Designing a nanobody against shikimate kinase from Roseburia intestinalis

Target sequence: MNKKIILATSCCGKSTAVKNCKLNCVDFDSTPYRTKDAGWKNQYVSELIKKIEEYDVVFASYYDEVAAKLSQLINEKDWELYIVIPKDDPLVEQMLIGRMTLRDTGNRYNRWVHRQIRQFSSLSDVERIKSFAPNAIIYQIDYDHPYIMSLPLYESLALQEDDVKDSVQQ

Starting nanobody, numbered sequentially rather than by an antibody scheme: EVQLVESGGGLVQTGGSLRLSCTASGSNVNFISMGWYRQVPGTQYELVAGIYIGGSTEYEDSVKGRFTISRDNAKNTLYLQMNSLKPEDTGMYYCAGVLARTYRLSWGQGTQVTVSS

Structure prediction before any mutation:
Amino acid sequence: MNKKIILATSCCGKSTAVKNCKLNCVDFDSTPYRTKDAGWKNQYVSELIKKIEEYDVVFASYYDEVAAKLSQLINEKDWELYIVIPKDDPLVEQMLIGRMTLRDTGNRYNRWVHRQIRQFSSLSDVERIKSFAPNAIIYQIDYDHPYIMSLPLYESLALQEDDVKDSVQQ
Amino acid sequence: EVQLVESGGGLVQTGGSLRLSCTASGSNVNFISMGWYRQVPGTQYELVAGIYIGGSTEYEDSVKGRFTISRDNAKNTLYLQMNSLKPEDTGMYYCAGVLARTYRLSWGQGTQVTVSS
């Protein structure tokens, strides 16, 4: 069985997707790594590769550098790379900012929220991402599919044993 | 200037229900998201439930299936229906909203919920 890697931008529902996953899944979040020195993304990728070999499905944080590296490697591996990013739409941006800000109960998350706002147009640019990660399959969060679990990706990968769940409690 | 005022807290027995309300004062206030927080004594605030632009919702794991967040934009009012209350739900509950114009949180003063065993 091919290993599945799902790279998702912030607040797309990785943790909920893992909790409802019927396979051997892990949520490998980048938060513990982001406070390190320069090169922290290289350390994150190195550990992510170990997680990919250990689990059936790895949910991880999206970064351009991580996506590019994994896109190169999947030609040499039995891996499937999926990328979940927001649609380039002001209402989708507001939806995600609202999630980030409510979840941030301390002042330190305000800095990360502002960074994500500045990067939104880059993070939602499908053609830009395809230029360095051509082997990835890209899905977009939008108003009708506001979380990973609401995407066709989640159902089509048989990540849920019985059915697709649209949770009003997410 | 925006003010959020909570109401509906009180003393209730285990298994009981309460409905919290939060009314925004001020005309033309637009929140892109709103939420209910609670403070467990000696700890940080935690997000209990959030409701986002587009109507999607989020809940802390310990309240899923028991609490329901809803919003009435016409009345500028946020609700939290709390059912099957447990002593662990005791705390000060705060309403907060993310202002569309500034992306900053505006907080209420809080309402006490006490669940007796």

All structures and outcomes described here are computed predictions, and none has been measured.

1. What does G to I at position 54 do? In the starting binder, which is the first reference, this CDR2 glycine makes a backbone hydrogen bond to target Y143. The prediction is essentially unchanged, so the reference stays. The isoleucine lies against target M95, Y143 and P146, but the hydrogen bond is gone, and the two effects may cancel.

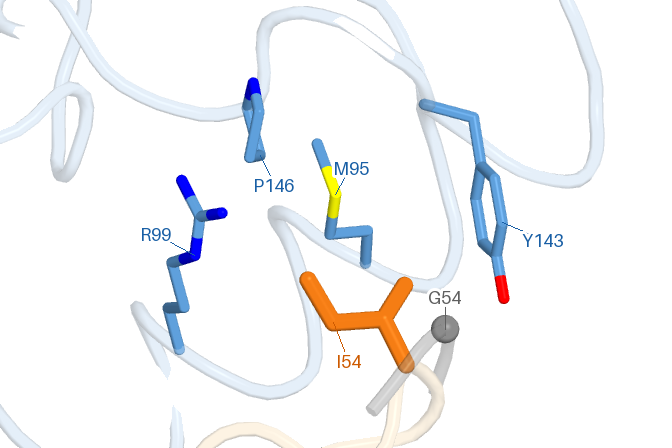
G to I at position 54, with the old residue gray, the new one orange and target M95, R99, Y143 and P146 blue. In every panel, a dashed line is a polar contact in that particular model; the text follows the consensus of the predictions, so the two can differ.

2. How does the binder fare with E to D at position 58 and A to Q at position 100? Its E58 forms a salt bridge with target R103 and touches Q170, while its A100 has no steady partner. The modelled interaction gets stronger, and this candidate becomes the reference. D58 hydrogen-bonds to target Y147 and Q100 grazes target Q94, although binder G54 loses its hydrogen bond. The shorter acid may suit this spot, but neither replacement can be credited alone.

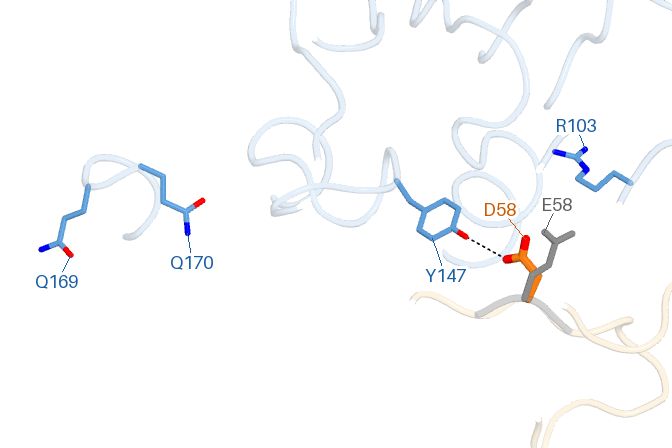
E to D at position 58, with target R103, Y147, Q169 and Q170.

3. What follows from S to G at position 33 with G to P at position 54? Binder S33, in CDR1, rests on target G98 and L102 and hydrogen-bonds to the G98 backbone; G54 now only brushes target Y143. The pair comes out ahead in the prediction and is carried forward. G33 just reaches target L102, P54 sits against target Y143, and binder Q100 settles onto target Q94. Removing the serine may let the binder seat better on the helix, though the proline could also contribute.

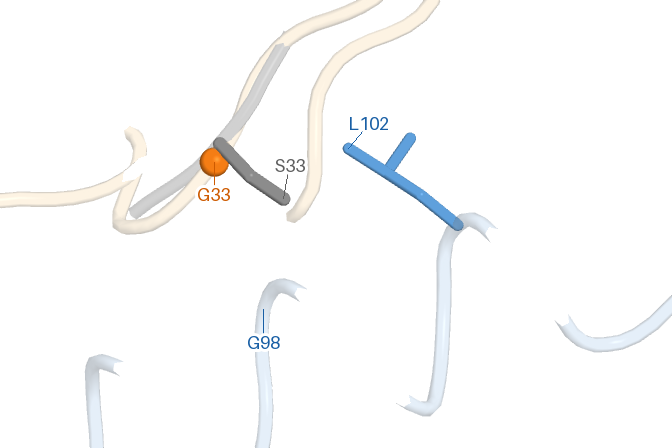
S to G at position 33, with target G98 and L102.

4. What about Y to R at position 52? This CDR2 tyrosine lies across target G98, R99 and L102. The replacement is expected to hurt badly, and the reference stands. No reliable bound arrangement emerges, so the arginine's contacts are unknown. Plausibly a flexible, positive side chain is a poor substitute for a flat ring beside target R99, which is also positive.

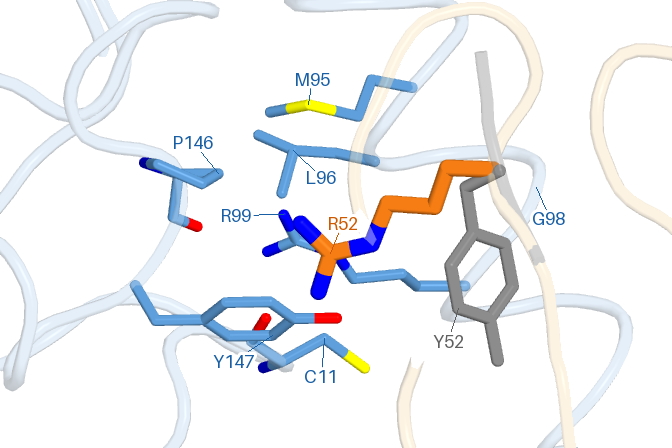
Y to R at position 52, overlaid on the reference pose, with target residues including M95, G98, R99 and Y147.

5. Does L to T at position 105 matter? In the reference, this CDR3 leucine makes only glancing contact with target L102. The candidate comes out ahead in the prediction and takes over as the reference. The threonine only skims target T101, so its contacts do little to explain the gain. A small polar group may simply be easier to accommodate than a leucine with little to rest on.

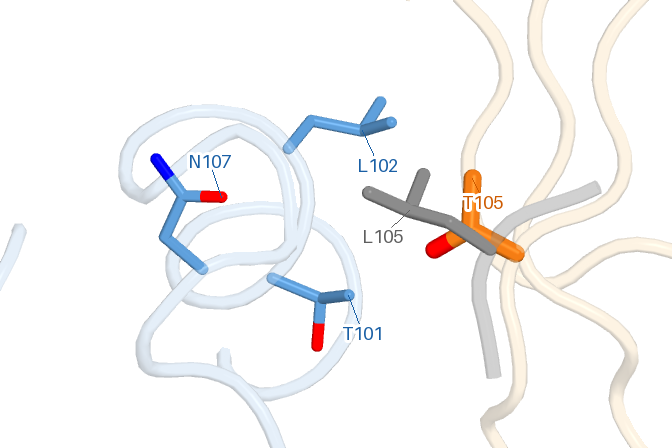
L to T at position 105, with target T101, L102 and N107.

6. What happens with G to S at position 33 and Y to V at position 103? Binder G33 lightly touches target L102, and Y103, in CDR3, lies against target I97 and I117. The modelled interaction gets much weaker, and neither replacement is kept. The serine recovers its original contacts, including the hydrogen bond, but the valine reaches only target I97, and binder S56 leaves target P146. The shorter reach at 103 and the added bulk at 33 could both be responsible.

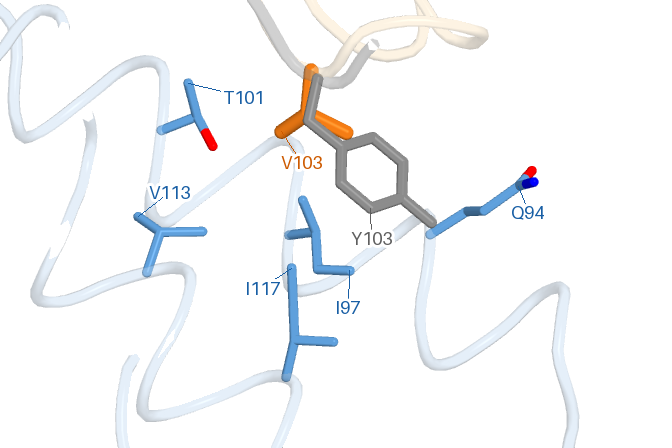
Y to V at position 103, with target Q94, I97, T101, V113 and I117.

7. How do Y to T at position 52 and V to G at position 98 compare with the reference? The tyrosine covers target G98, R99 and L102, and the valine meets target T101 and L102. This candidate falls far behind in the prediction and is dropped. The threonine retains only target G98, and the new glycine hardly reaches target T101. Contacts appear elsewhere with target M95 and T105, but others with target P146 and R103 vanish, including a salt bridge from binder D58. Shrinking both residues probably leaves the helix around target L102 poorly covered.

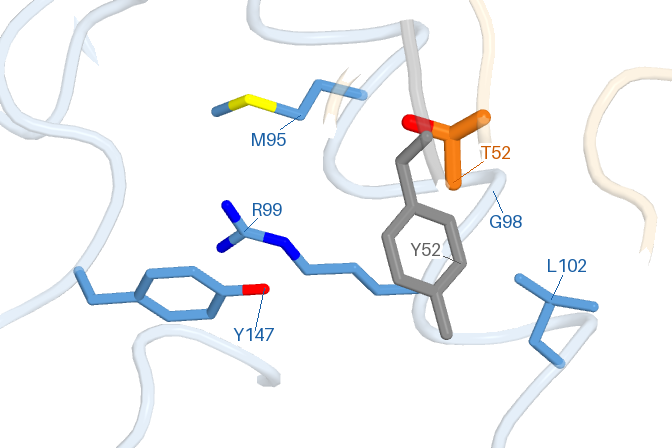
Y to T at position 52, with target M95, G98, R99, L102 and Y147.

8. What is the effect of I to R at position 53? This CDR2 isoleucine nestles among target L91, Q94 and M95. The modelled interaction becomes far weaker, so the isoleucine stays. Arginine hydrogen-bonds to target Q94 but gives up the packing, and binder Q100 loses its own hydrogen bond to that residue. The patch formed by target L91 and M95 seems to prefer a hydrophobic partner to a charged one.

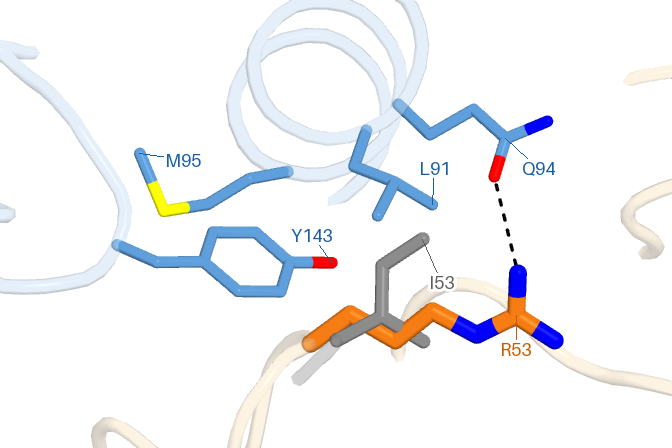
I to R at position 53, with target L91, Q94, M95 and Y143.

9. What comes of T to S at position 57? The binder's threonine has only a faint contact with target Y147. The candidate comes out about level in the prediction, and the reference is retained. Serine touches Y147 just as faintly, while binder D58 gains packing against it and binder W107 meets target T105. The threonine's extra methyl group apparently contributes little.

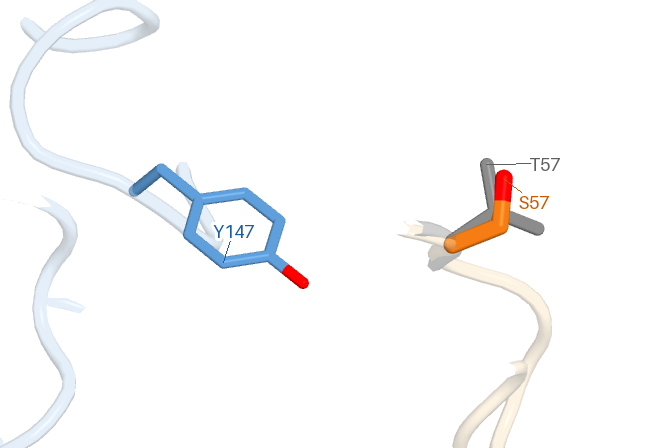
T to S at position 57, with target Y147.

10. How does W serve in the replacement D to W at position 58? In the current reference, the aspartate has a salt bridge to target R103 and a hydrogen bond to target Y147. The change is expected to hurt greatly and is not adopted. Tryptophan leans on R103, and binder I53 picks up target Y143, but both polar links disappear. The added packing probably cannot repay the loss of a well-placed acid.

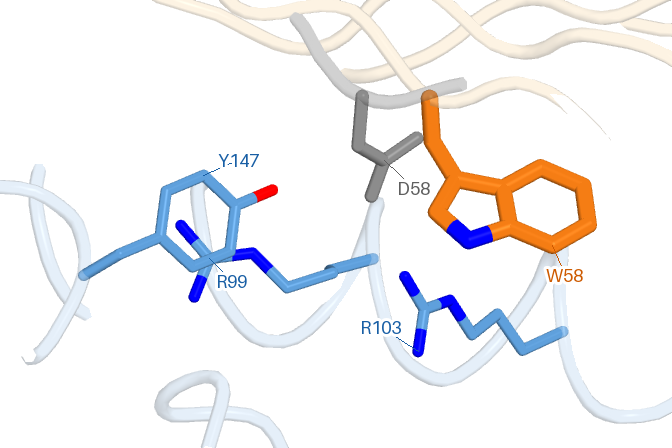
D to W at position 58, with target R99, R103 and Y147.

11. What does P to G at position 54 bring? The proline, present since candidate 3, rests against target Y143. The modelled interaction gets stronger, making this the new reference. Glycine only brushes Y143, while binder W107 gains contact with target T105. A more flexible CDR2 may let the whole binder settle better. The result also suggests that the gain in candidate 3 comes from G33 rather than from the proline.

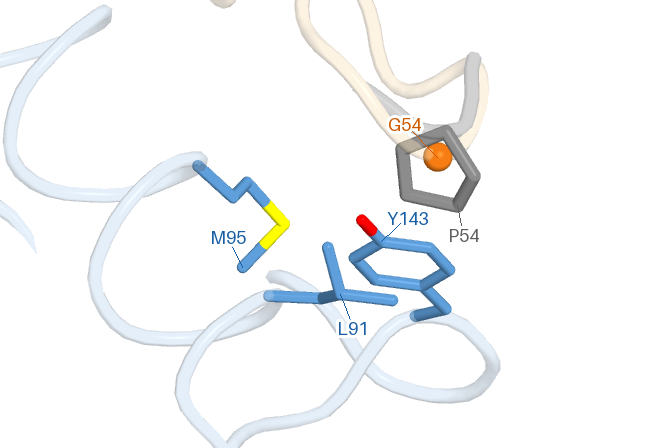
P to G at position 54, with target L91, M95 and Y143.

12. What about G to I at position 33? The binder's glycine sits at the edge of contact with target L102. The prediction puts this candidate far behind, and the glycine is kept. The binder can no longer be placed on the target with confidence, so there are no new contacts to interpret. A branched side chain probably has too little room opposite target G98 and L102.

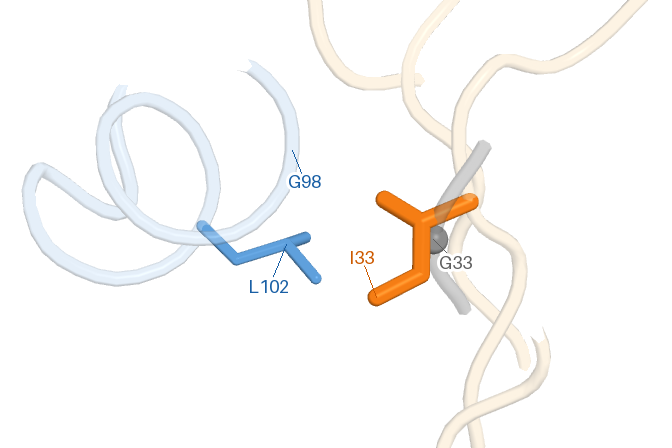
G to I at position 33, with target G98 and L102.

13. How does G to N at position 35 fare? This CDR1 glycine also grazes target L102. The replacement is expected to hurt severely, leaving the reference as it is. Again the bound arrangement is too uncertain to read. Asparagine may crowd the space that L102 occupies and put a polar amide against its hydrophobic side chain.

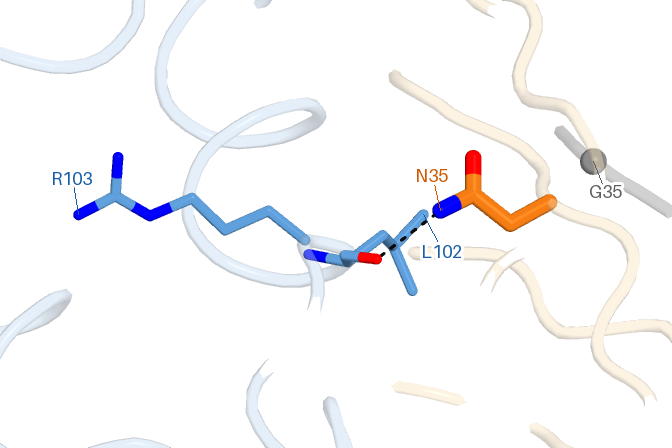
G to N at position 35, with target L102 and R103.

14. What results from G to R at position 54 with T to L at position 105? Binder G54 skims target Y143, and binder T105 now lies against target G106 and hydrogen-bonds to its backbone. The modelled interaction is much weaker, and both replacements are set aside. Arginine rests on target Y143 and leucine on target T101. The G106 bond is lost, along with binder T57's backbone bond to target Y147 and binder Q100's packing on target Q94. These losses may outweigh any relief from separating binder R104 and the like-charged target R108, but each replacement's share is unknown.

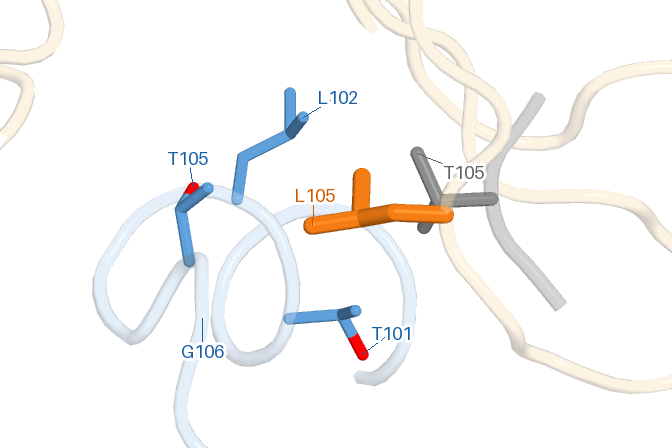
T to L at binder position 105, with target T101, L102, T105 and G106.

15. What do G to H at position 54 and Y to F at position 103 do together? The glycine lightly touches target Y143, while the tyrosine now spans target Q94, I97, R108 and I117. The pair comes out far behind in the prediction and is discarded. Histidine lies against target Y143, phenylalanine keeps only the two isoleucines, and binder W107 loses target T105. The tyrosine hydroxyl may matter for engaging the polar neighbours, although the histidine could equally be disturbing the fit.

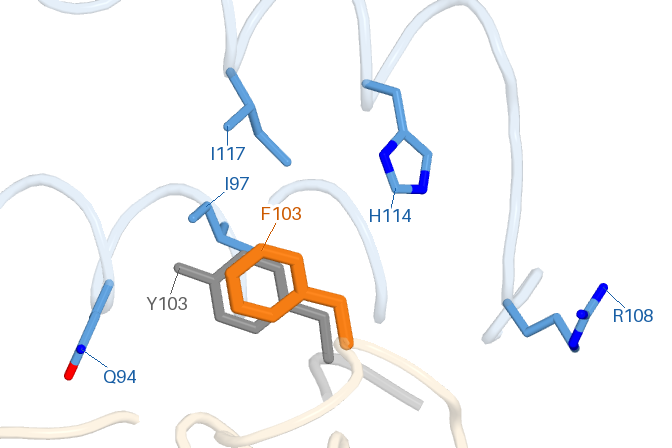
Y to F at position 103, with target Q94, I97, R108, H114 and I117.

16. And D to F at position 58 with Y to Q at position 103? Here the aspartate hydrogen-bonds to target Y147, and the tyrosine contacts target Q94, I97, R108 and I117. The modelled interaction gets weaker, so the reference holds. Phenylalanine scarcely meets Y147. Glutamine keeps target I97 and R108 and hydrogen-bonds to the latter, while binder R104 moves off R108 and binder Y37 bonds to the backbone of target G106. The new polar links may partly offset what the two positions lose.

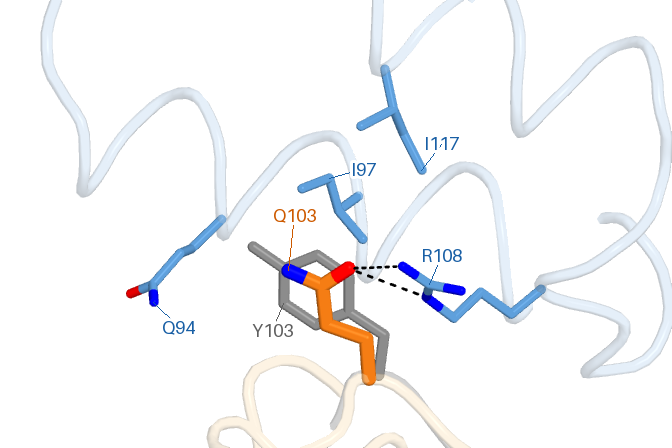
Y to Q at position 103, with target Q94, I97, R108 and I117.

17. What happens with S to D at position 56? This CDR2 serine sits against target P146. The candidate lands far behind in the prediction and is not kept. Aspartate retains P146 and adds a salt bridge to target R99 and a hydrogen bond to target Y147, while binder T57 loses its backbone bond to Y147. The contacts alone do not explain so large a drop; stripping water from the charge or shifting the loop may be costly.

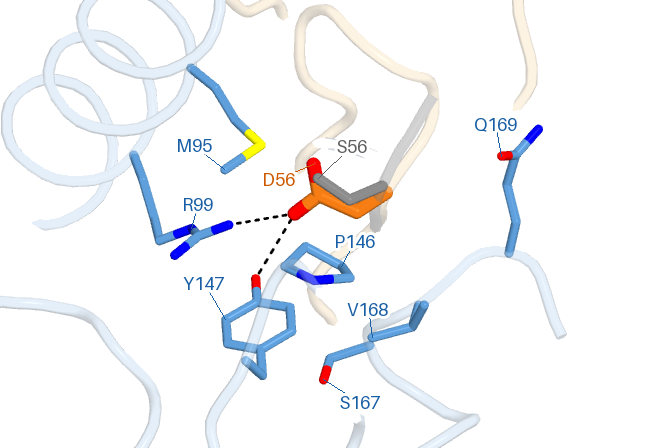
S to D at position 56, with target residues including M95, R99, P146 and Y147.

The best design is candidate 11, which comes out far ahead of the start in the prediction and has a confidently modelled interface. It carries S to G at position 33, E to D at position 58, A to Q at position 100 and L to T at position 105.

Its sequence is: EVQLVESGGGLVQTGGSLRLSCTASGSNVNFIGMGWYRQVPGTQYELVAGIYIGGSTDYEDSVKGRFTISRDNAKNTLYLQMNSLKPEDTGMYYCAGVLQRTYRTSWGQGTQVTVSS

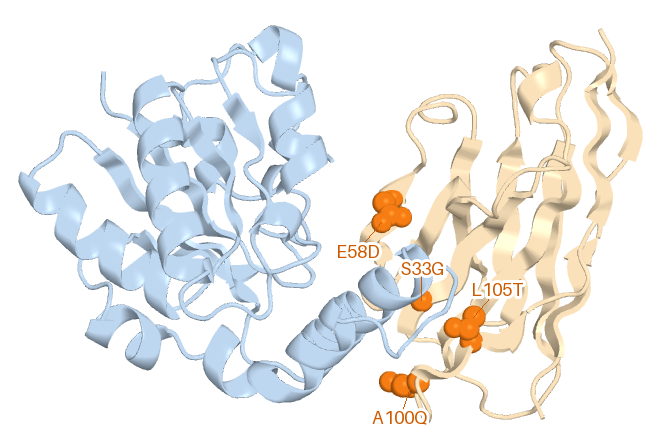
The whole final complex, with the target pale blue, the binder pale orange and the side chains that differ from the start as orange spheres.

The predictions favor a binder that fits closely over the target's helical stretch from L91 to R103. Binder I32, Y37, L47, Y52, I53 and V98 supply the packing, much of it around target L102. An aromatic ring at 52 and a hydrophobic side chain at 53 appear important, as do glycines at 33 and 35, which seem to leave room for the helix. Glycine is also preferred to proline at 54, and tyrosine at 103 spans target I97, I117 and their polar neighbours.

Around this core, the predictions favor modest polar side chains: binder S56 by target P146, D58 at target Y147, and T105 at the backbone of target G106. Binder Q100 bonds to target Q94 and binder D61 pairs with target K19, though neither is tested alone. They disfavor arginine at 52 or 53, shrinking 52 and 98 together, bulk at 33 or 35, tryptophan at 58 and aspartate at 56. An added hydrogen bond or salt bridge does not by itself mean stronger predicted binding, so each needs weighing against what it displaces.